User: How can a small protein cover a site where aromatic and aliphatic side chains lie among charges of both signs? Burying the oily groups is favorable, but burying a charge without a partner is costly. The target is a putative bacterial endonuclease, and the binder is a 94-residue minibinder.

Target sequence: MSYFVYILKSLKDGGFYIGHTKNVGERLRQHNLGKVRSTRGRRPLKLIYVEEFTTRSEAFKRESFLKSPEGYFEKLRIIERFNK

Starting binder: SKEEIRRLKRELEELLGPLLQEAYRVLRAAAGSPAARRAAERARRYEEADPDSDIDFDAFENAVRFLEDAGEPDLAERFRAFRRLFRRLLRLLA

Structure prediction before any mutation:
């Protein structure tokens, strides 16, 4: 069983969304169908980053890190690599 | 604008270390406090939720709210200012 941390870029506002999921393709579809409240008004959303983990705990910890102050420069590094 | 991006990155790098040091001192001093328990509960609710549910969590804001609850509103505002600068940097990169 695999778990994924992912980052989406909003094509509407240029901002980002970070989450974890068991199925990236399905989750991206849900976001773009408006089924996720936090991103409904920010559509369309583009997948820019995926990172795989074997456990949910690892994926949760990675997501939390990237969303915390301690993880902001790692998040910036990921975003900058996508823009290349 | 490349110069502004470099300048903002440098400023953000210089701000974060001291902010984290101060936040760590507050967290250690507030261990077991109601503020620490509320912050942990907010994080736990998200961790326990189905990853594909409509539950969301802002770890940065959770830390800021902890600092406010712990009696450190000036430090909390410094983190908010850091986040505003970071968002400005992201807009320049878009």
């Amino acid at each position: 069983m695999s778990y994924f941390v992912y980052i989406l870029k909003s094509l509407k506002d240029g901002g980002f969304y970070i989450g974890h999921t068991k199925n990236v393709g399905e989750r991206l579809r849900q976001h773009n169908l408006g089924k996720v409240r936090s991103t409904r008004g920010r559509r369309p959303l583009k997948l820019i980053y995926v990172e795989e983990f074997t456990t949910r705990s690892e994926a949760f910890k990675r997501e939390s890190f990237l969303k915390s102050p301690e993880g902001y420069f790692e998040k910036l590094r990921i975003i900058e690599r996508f823009n290349k | 604008s490349k110069e502004e991006i470099r300048r903002l990155k440098r400023e953000l790098e210089e701000l974060l270390g001291p902010l984290l040091q101060e936040a760590y001192r507050v967290l250690r001093a507030a261990a077991g406090s109601p503020a620490a328990r509320r912050a942990a509960e907010r994080a736990r609710r998200y961790e326990e939720a189905d990853p594909d549910s409509d539950i969301d969590f802002d770890a940065f804001e959770n830390a800021v709210r902890f600092l406010e609850d712990a009696g450190e509103p000036d430090l909390a505002e410094r983190f908010r200012a850091f986040r505003r600068l970071f968002r400005r940097l992201l807009r320049l990169l878009a």

Model: The binder has to match both the shape and the charge pattern of that surface. Every structure and binding outcome here is a computer prediction, not a measurement.

User: Is binding lost with alanine in place of Leu16 and methionine in place of Leu90?

Model: Yes, predicted binding declines, so the starting design remains the running best. Ala16, in helix 1, still touches target Phe73, and Met90, in helix 4, still meets target Phe16 and Ile79. With the partners unchanged, the contacts don't explain the decline.

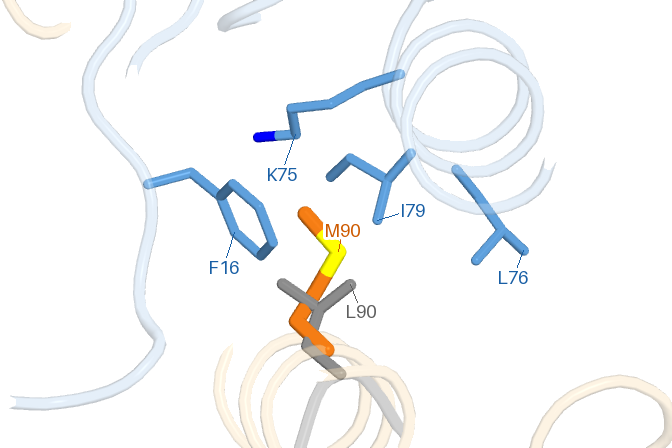
Methionine (new, orange) in place of binder Leu90 (old, gray), with target Phe16, Leu76 and Ile79 in blue. Only one of the repeated predictions is pictured each time, with dashes for its possible hydrogen bonds; the text follows the consensus of the predictions, so the two can differ.

User: Characterise the outcome of phenylalanine in place of Asp54 and tyrosine in place of Phe82.

Model: Severely impaired binding is predicted, and the binder cannot be placed reliably. Loop residue Asp54 in the running best forms a salt bridge with target Arg37 and hydrogen-bonds to its backbone, which a phenyl ring cannot do. Binder Phe82 lies against target Tyr72 and Phe73, where a hydroxyl may fit badly. Either mutation could be responsible.

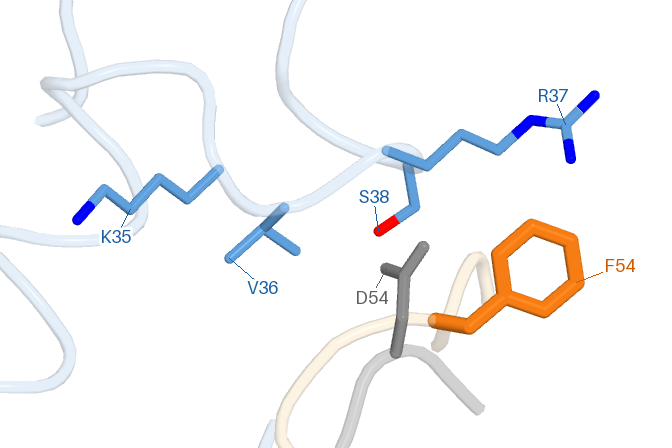
Phenylalanine in place of binder Asp54, near target Lys35, Arg37 and Ser38.

User: What happens to affinity with tyrosine in place of Ala43 and proline in place of Ala59?

Model: Predicted affinity rises, and this becomes the running best. In helix 2, Ala43 only grazes target Phe60, whereas tyrosine rests against it and target Ser64. Pro59 keeps alanine's contacts with target Lys67 and Ser68 and adds Ser64. The ring may fill a gap while proline stiffens the start of helix 3, though their shares can't be separated.

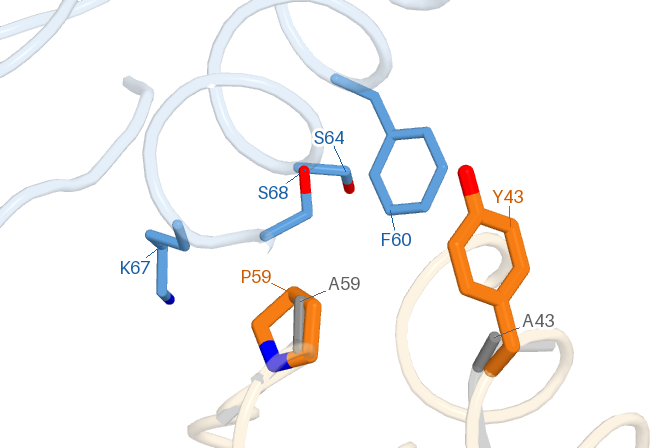
Tyrosine in place of binder Ala43 and proline in place of Ala59, with target Phe60, Ser64, Lys67 and Ser68.

User: Should a variant with valine in place of Tyr43 and alanine in place of Pro59 bind worse than the running best?

Model: Yes, far worse in the prediction, with no dependable binding arrangement. Both residues that reach target Ser64 are gone. The variant differs from the starting binder only by Val43, which suggests that valine, branched near the backbone and a poor helix former, is itself unwelcome.

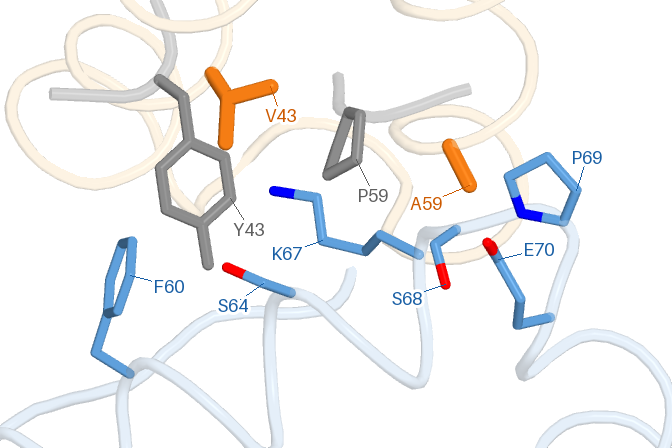
Valine in place of binder Tyr43 and alanine in place of Pro59, laid onto the earlier pose beside target Phe60, Ser64 and Lys67.

User: With valine in place of Asp52, isoleucine in place of Phe79 and histidine in place of Leu90, is binding tightened or loosened?

Model: Greatly loosened, by the look of the prediction, which finds no convincing complex. Valine cannot supply the Asp52 side chain's hydrogen bond to target Thr21. The step also removes a ring from target Pro69 and puts a polar group where leucine meets target Phe16 and Ile79. Any of these could hurt.

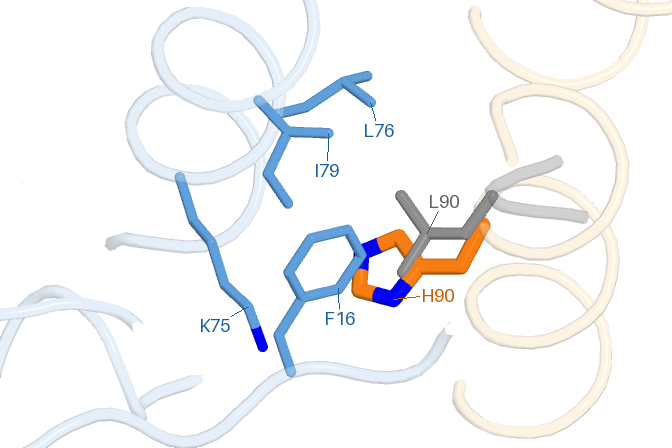
Histidine in place of binder Leu90, with target Phe16, Leu76 and Ile79.

User: Is binding lost with leucine in place of Tyr43, leucine in place of Asp54 and asparagine in place of Asp56?

Model: Yes, computed binding declines. Leu43 reaches target Phe60 but not Ser64. Neither new loop residue holds a contact, so Asp54's salt bridge to target Arg37 disappears, as do Asp56's links to target Ser38 and Lys67. Removing acids from a basic neighborhood plausibly contributes.

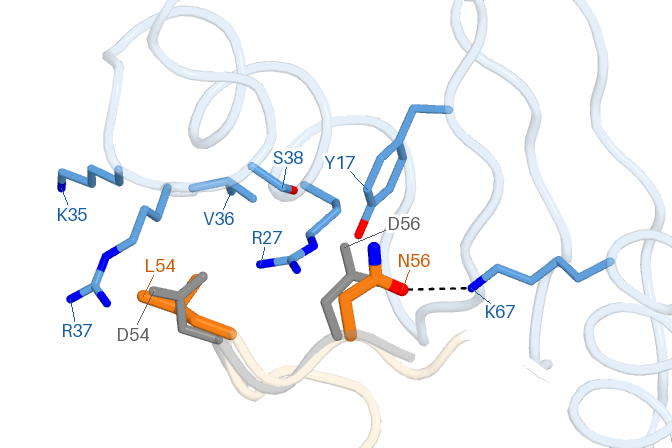
Leucine in place of binder Asp54 and asparagine in place of Asp56, near target Arg37, Ser38 and Lys67.

User: Characterise the outcome of serine in place of Asp56, tryptophan in place of Phe60 and glutamine in place of Phe86.

Model: Heavily impaired binding is expected. Ser56 gives up target Ser38 and Lys67. Binder Trp60, in helix 3, stays on target Pro69, while Gln86, in helix 4, keeps target Tyr72 but loses Lys75 and Leu76. Binder Tyr43 and Pro59 also leave target Ser64, hinting at a wider shift.

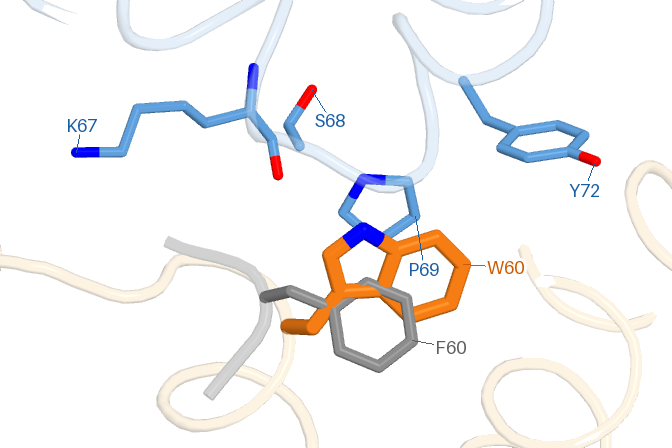
Tryptophan in place of binder Phe60, with target Lys67, Ser68, Pro69 and Tyr72.

User: What happens to affinity with tryptophan in place of Ala49, glutamine in place of Asp54 and threonine in place of Phe60?

Model: Modelled affinity falls. In the loop, Trp49 merely keeps alanine's backbone hydrogen bond to target Arg56, and Gln54 trades the salt bridge with target Arg37 for a hydrogen bond to the target's Lys35 backbone. Thr60 still touches target Pro69 and hydrogen-bonds to Tyr72. The new bonds apparently don't repay what is lost.

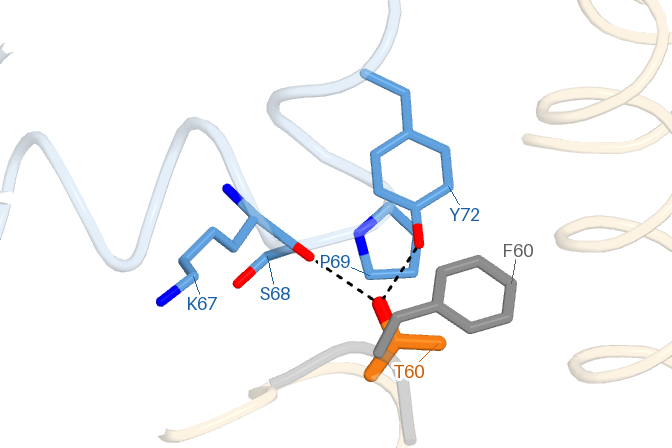
Threonine in place of binder Phe60, with target Lys67, Pro69 and Tyr72.

User: Should glutamate in place of Pro51, glutamate in place of Ile55 and glycine in place of Phe86 give worse binding than the running best?

Model: No, it is predicted to bind better, and all three mutations are carried forward. Glu51 keeps proline's contacts with target His20 and Arg56, adds Thr21 and forms a salt bridge with Lys22. Glu55 pairs with target Arg37, where isoleucine has no lasting contact. Both acids suit this basic surface. Gly86 gives up the ring's packing, but its backbone hydrogen-bonds to target Tyr72, and binder Leu90 now reaches target Tyr72 and Leu76, perhaps using the freed space.

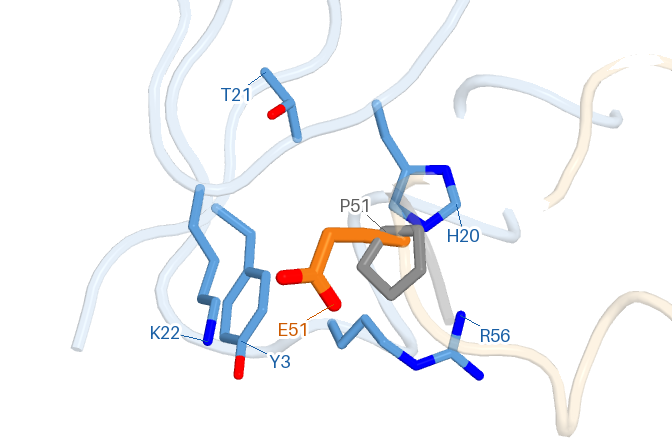
Glutamate in place of binder Pro51, with target His20, Thr21, Lys22 and Arg56.

User: With glutamate in place of Leu20 and phenylalanine in place of Tyr46, is binding tightened or loosened?

Model: Much loosened, going by the prediction. Leu20, in helix 1, rests against target Glu70, so glutamate there brings like charges together. Phe46 touches target Phe60 just as tyrosine does, making repulsion the likelier cause.

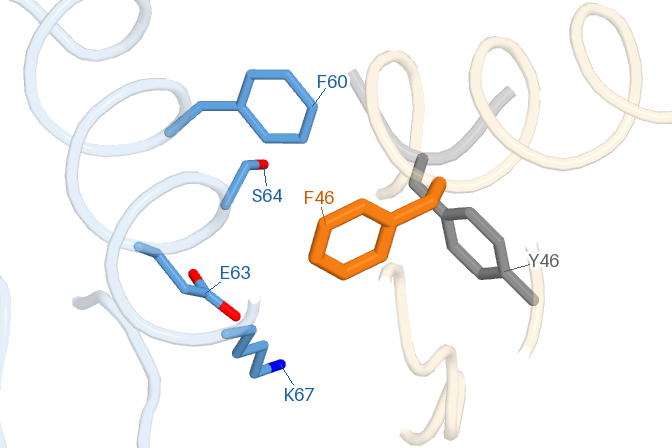
Phenylalanine in place of binder Tyr46, near target Phe60, Glu63 and Lys67.

User: Is binding lost with histidine in place of Glu51 and leucine in place of Phe60?

Model: Yes, it is expected to decline. His51 stays against target His20, Thr21 and Lys22, but loses the salt bridge and the contact with target Arg56. Leu60 still touches target Pro69. The missing charge is the visible difference, though the missing ring may matter too.

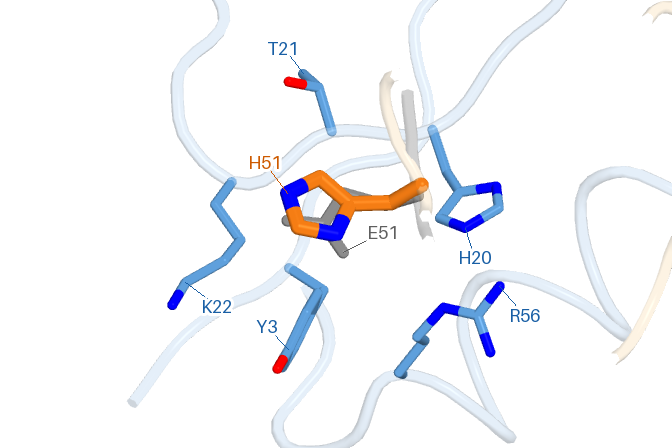
Histidine in place of binder Glu51, with target His20, Lys22 and Arg56.

User: Characterise the outcome of methionine in place of Glu51, tyrosine in place of Phe57 and tyrosine in place of Leu89.

Model: Essentially unchanged binding is predicted, so the running best stands. Met51 loses the salt bridge but keeps glutamate's packing and adds target Tyr3. Tyr57 retains phenylalanine's contacts with target Phe60 and Lys67. Tyr89 stays on target Leu76 and gains a hydrogen bond to Glu80. Gains and losses may cancel.

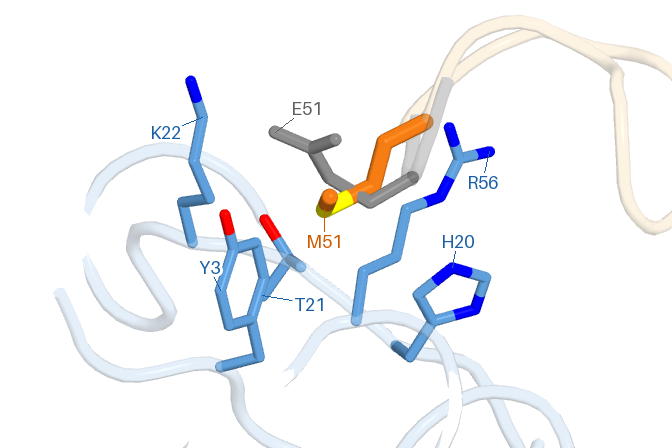
Methionine in place of binder Glu51, with target Tyr3, His20, Lys22 and Arg56.

User: What happens to affinity with tyrosine in place of Phe60, valine in place of Leu90 and phenylalanine in place of Leu93?

Model: Computed affinity falls. The shorter Val90 loses target Lys75 and Leu76, keeping Tyr72 and picking up Phe16. Tyr60 adds target Lys67 and Ser68, and Phe93, late in helix 4, adds target Ile79. Leucine's reach at position 90 may be missed, and extra contacts need not mean a better fit.

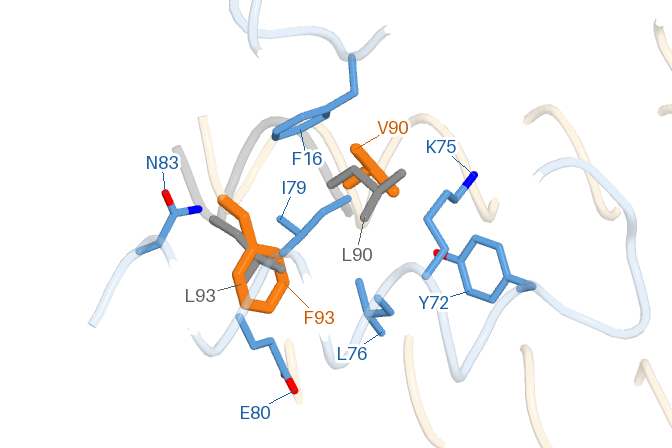
Valine in place of binder Leu90 and phenylalanine in place of Leu93, with target Phe16, Tyr72, Leu76 and Ile79.

User: Should a variant with arginine in place of Glu55, tyrosine in place of Phe60 and tyrosine in place of Phe82 bind worse than the running best?

Model: Yes, far worse, as modelled. Arg55 reverses the charge that pairs with target Arg37 and finds no stable partner. Tyr82 only brushes target Tyr72, on which phenylalanine sits. Tyr60 keeps target Pro69 and adds Ser68, but binder Phe57 loses its backbone hydrogen bond to target Lys67. The blame may be shared.

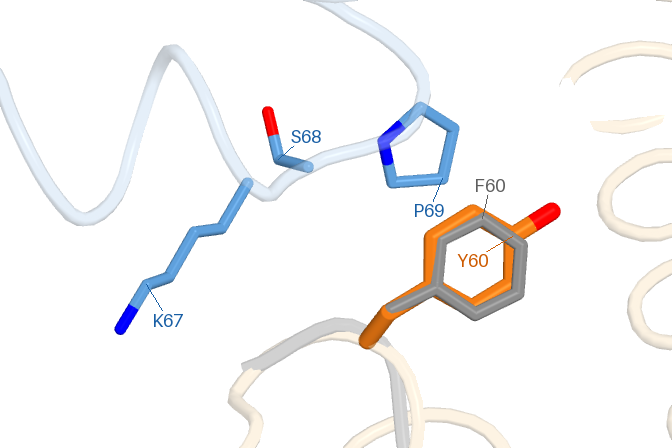
Tyrosine in place of binder Phe60, with target Lys67, Ser68 and Pro69.

User: With alanine in place of Glu47, glutamate in place of Asp56 and methionine in place of Ala94, is binding tightened or loosened?

Model: Loosened, according to the prediction. Ala47 preserves the contacts with target Arg56 and Phe60. Glu56 hydrogen-bonds to target Ser38, whereas Asp56 has no settled partner in the running best. Terminal Met94, like alanine, hardly reaches the target. These contacts don't account for the loss.

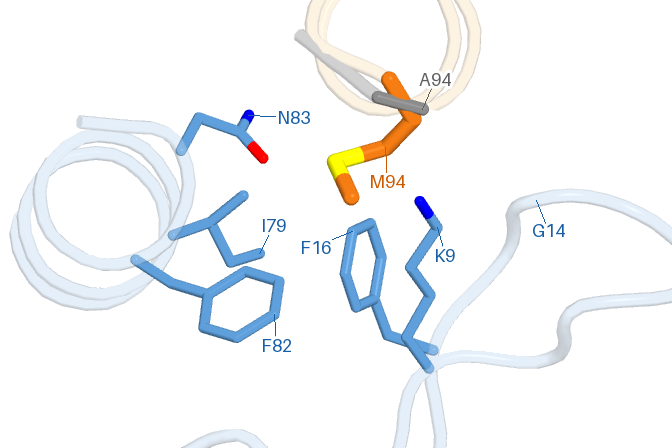
Methionine in place of binder Ala94, near target Lys9, Gly14 and Asn83.

User: Is binding lost with glycine in place of Tyr46 and arginine in place of Ala63?

Model: No, a gain is predicted, and this becomes the running best. Arg63 reaches from helix 3 to form a salt bridge with target Glu70, where alanine makes no lasting contact. Gly46 nearly lets go of target Phe60, but binder Tyr24 now leans on target Glu70 and binder Glu47 hydrogen-bonds to target Ser57. The charge pair is an appealing explanation, though removing the ring may also help helix 2 settle.

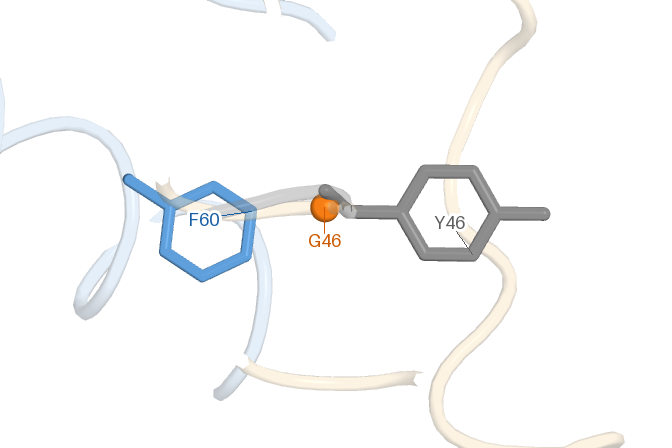
Glycine in place of binder Tyr46, beside target Phe60.

User: Characterise the outcome of tyrosine in place of Leu20 and histidine in place of Arg63.

Model: Sharply impaired binding is predicted. Histidine, shorter and mostly neutral, loses the salt bridge to target Glu70. Tyr20 adds target Pro69 and a hydrogen bond to the Glu70 backbone, but binder Tyr24 loses its hold on that glutamate, possibly crowded out.

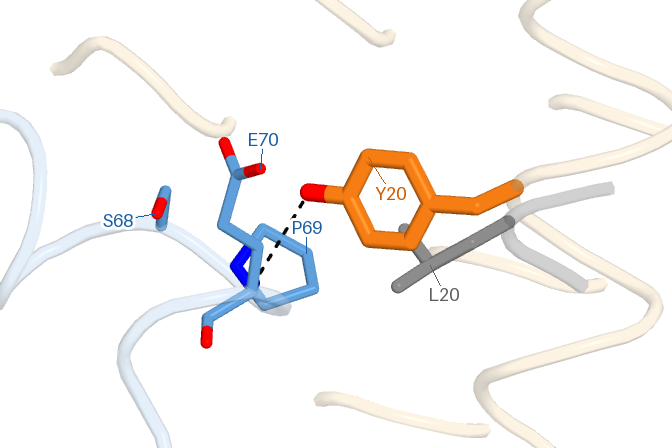
Tyrosine in place of binder Leu20, with target Ser68, Pro69 and Glu70.

User: Which design is best overall?

Model: It is this one: SKEEIRRLKRELEELLGPLLQEAYRVLRAAAGSPAARRAAERYRRGEEADEDSDEDFDPFENRVRFLEDAGEPDLAERFRAFRRLGRRLLRLLA

It carries Tyr43, Gly46, Glu51, Glu55, Pro59, Arg63 and Gly86. It is predicted to bind far better than the starting design, with a confidently modelled interface.

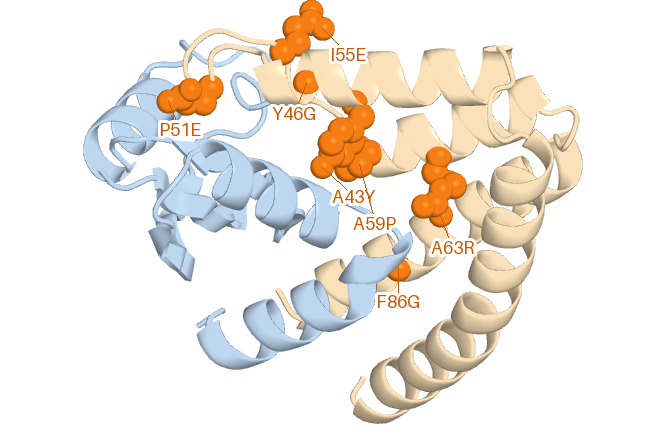
The final complex, with the target pale blue, the binder pale orange and side chains that differ from the start as orange spheres.

User: What does this target want from a binder?

Model: The predictions favor nonpolar cover for target Pro69, Tyr72, Phe73 and Leu76, supplied by binder Leu12, Leu16, Phe60, Phe79, Phe82, Leu89 and Leu90. Every step that replaces binder Phe60, Phe82 or Leu90 fares worse, though always alongside other mutations. Binder Tyr43 and Pro59 together suit the surface around target Phe60 and Ser64. Bulk isn't needed everywhere, since glycine serves at binder positions 46 and 86.

They also favor complementary charge: binder Arg63 opposite target Glu70, and an acidic loop facing the target's basic patch. In the final model, binder Glu51 pairs with target Arg56, Asp52 bonds to target Thr21, and Asp56 bonds to target Tyr17 and Ser38. Methionine appears tolerable at binder position 51. Binder Asp54 and Glu55 end without steady contacts, yet steps that replace them lose ground.

The predictions argue against an acid or a bulky ring at binder position 20, valine at 43, tyrosine at 60 or 82, and a positive charge at 55. Because the mutations come in groups, each of these preferences is an inference.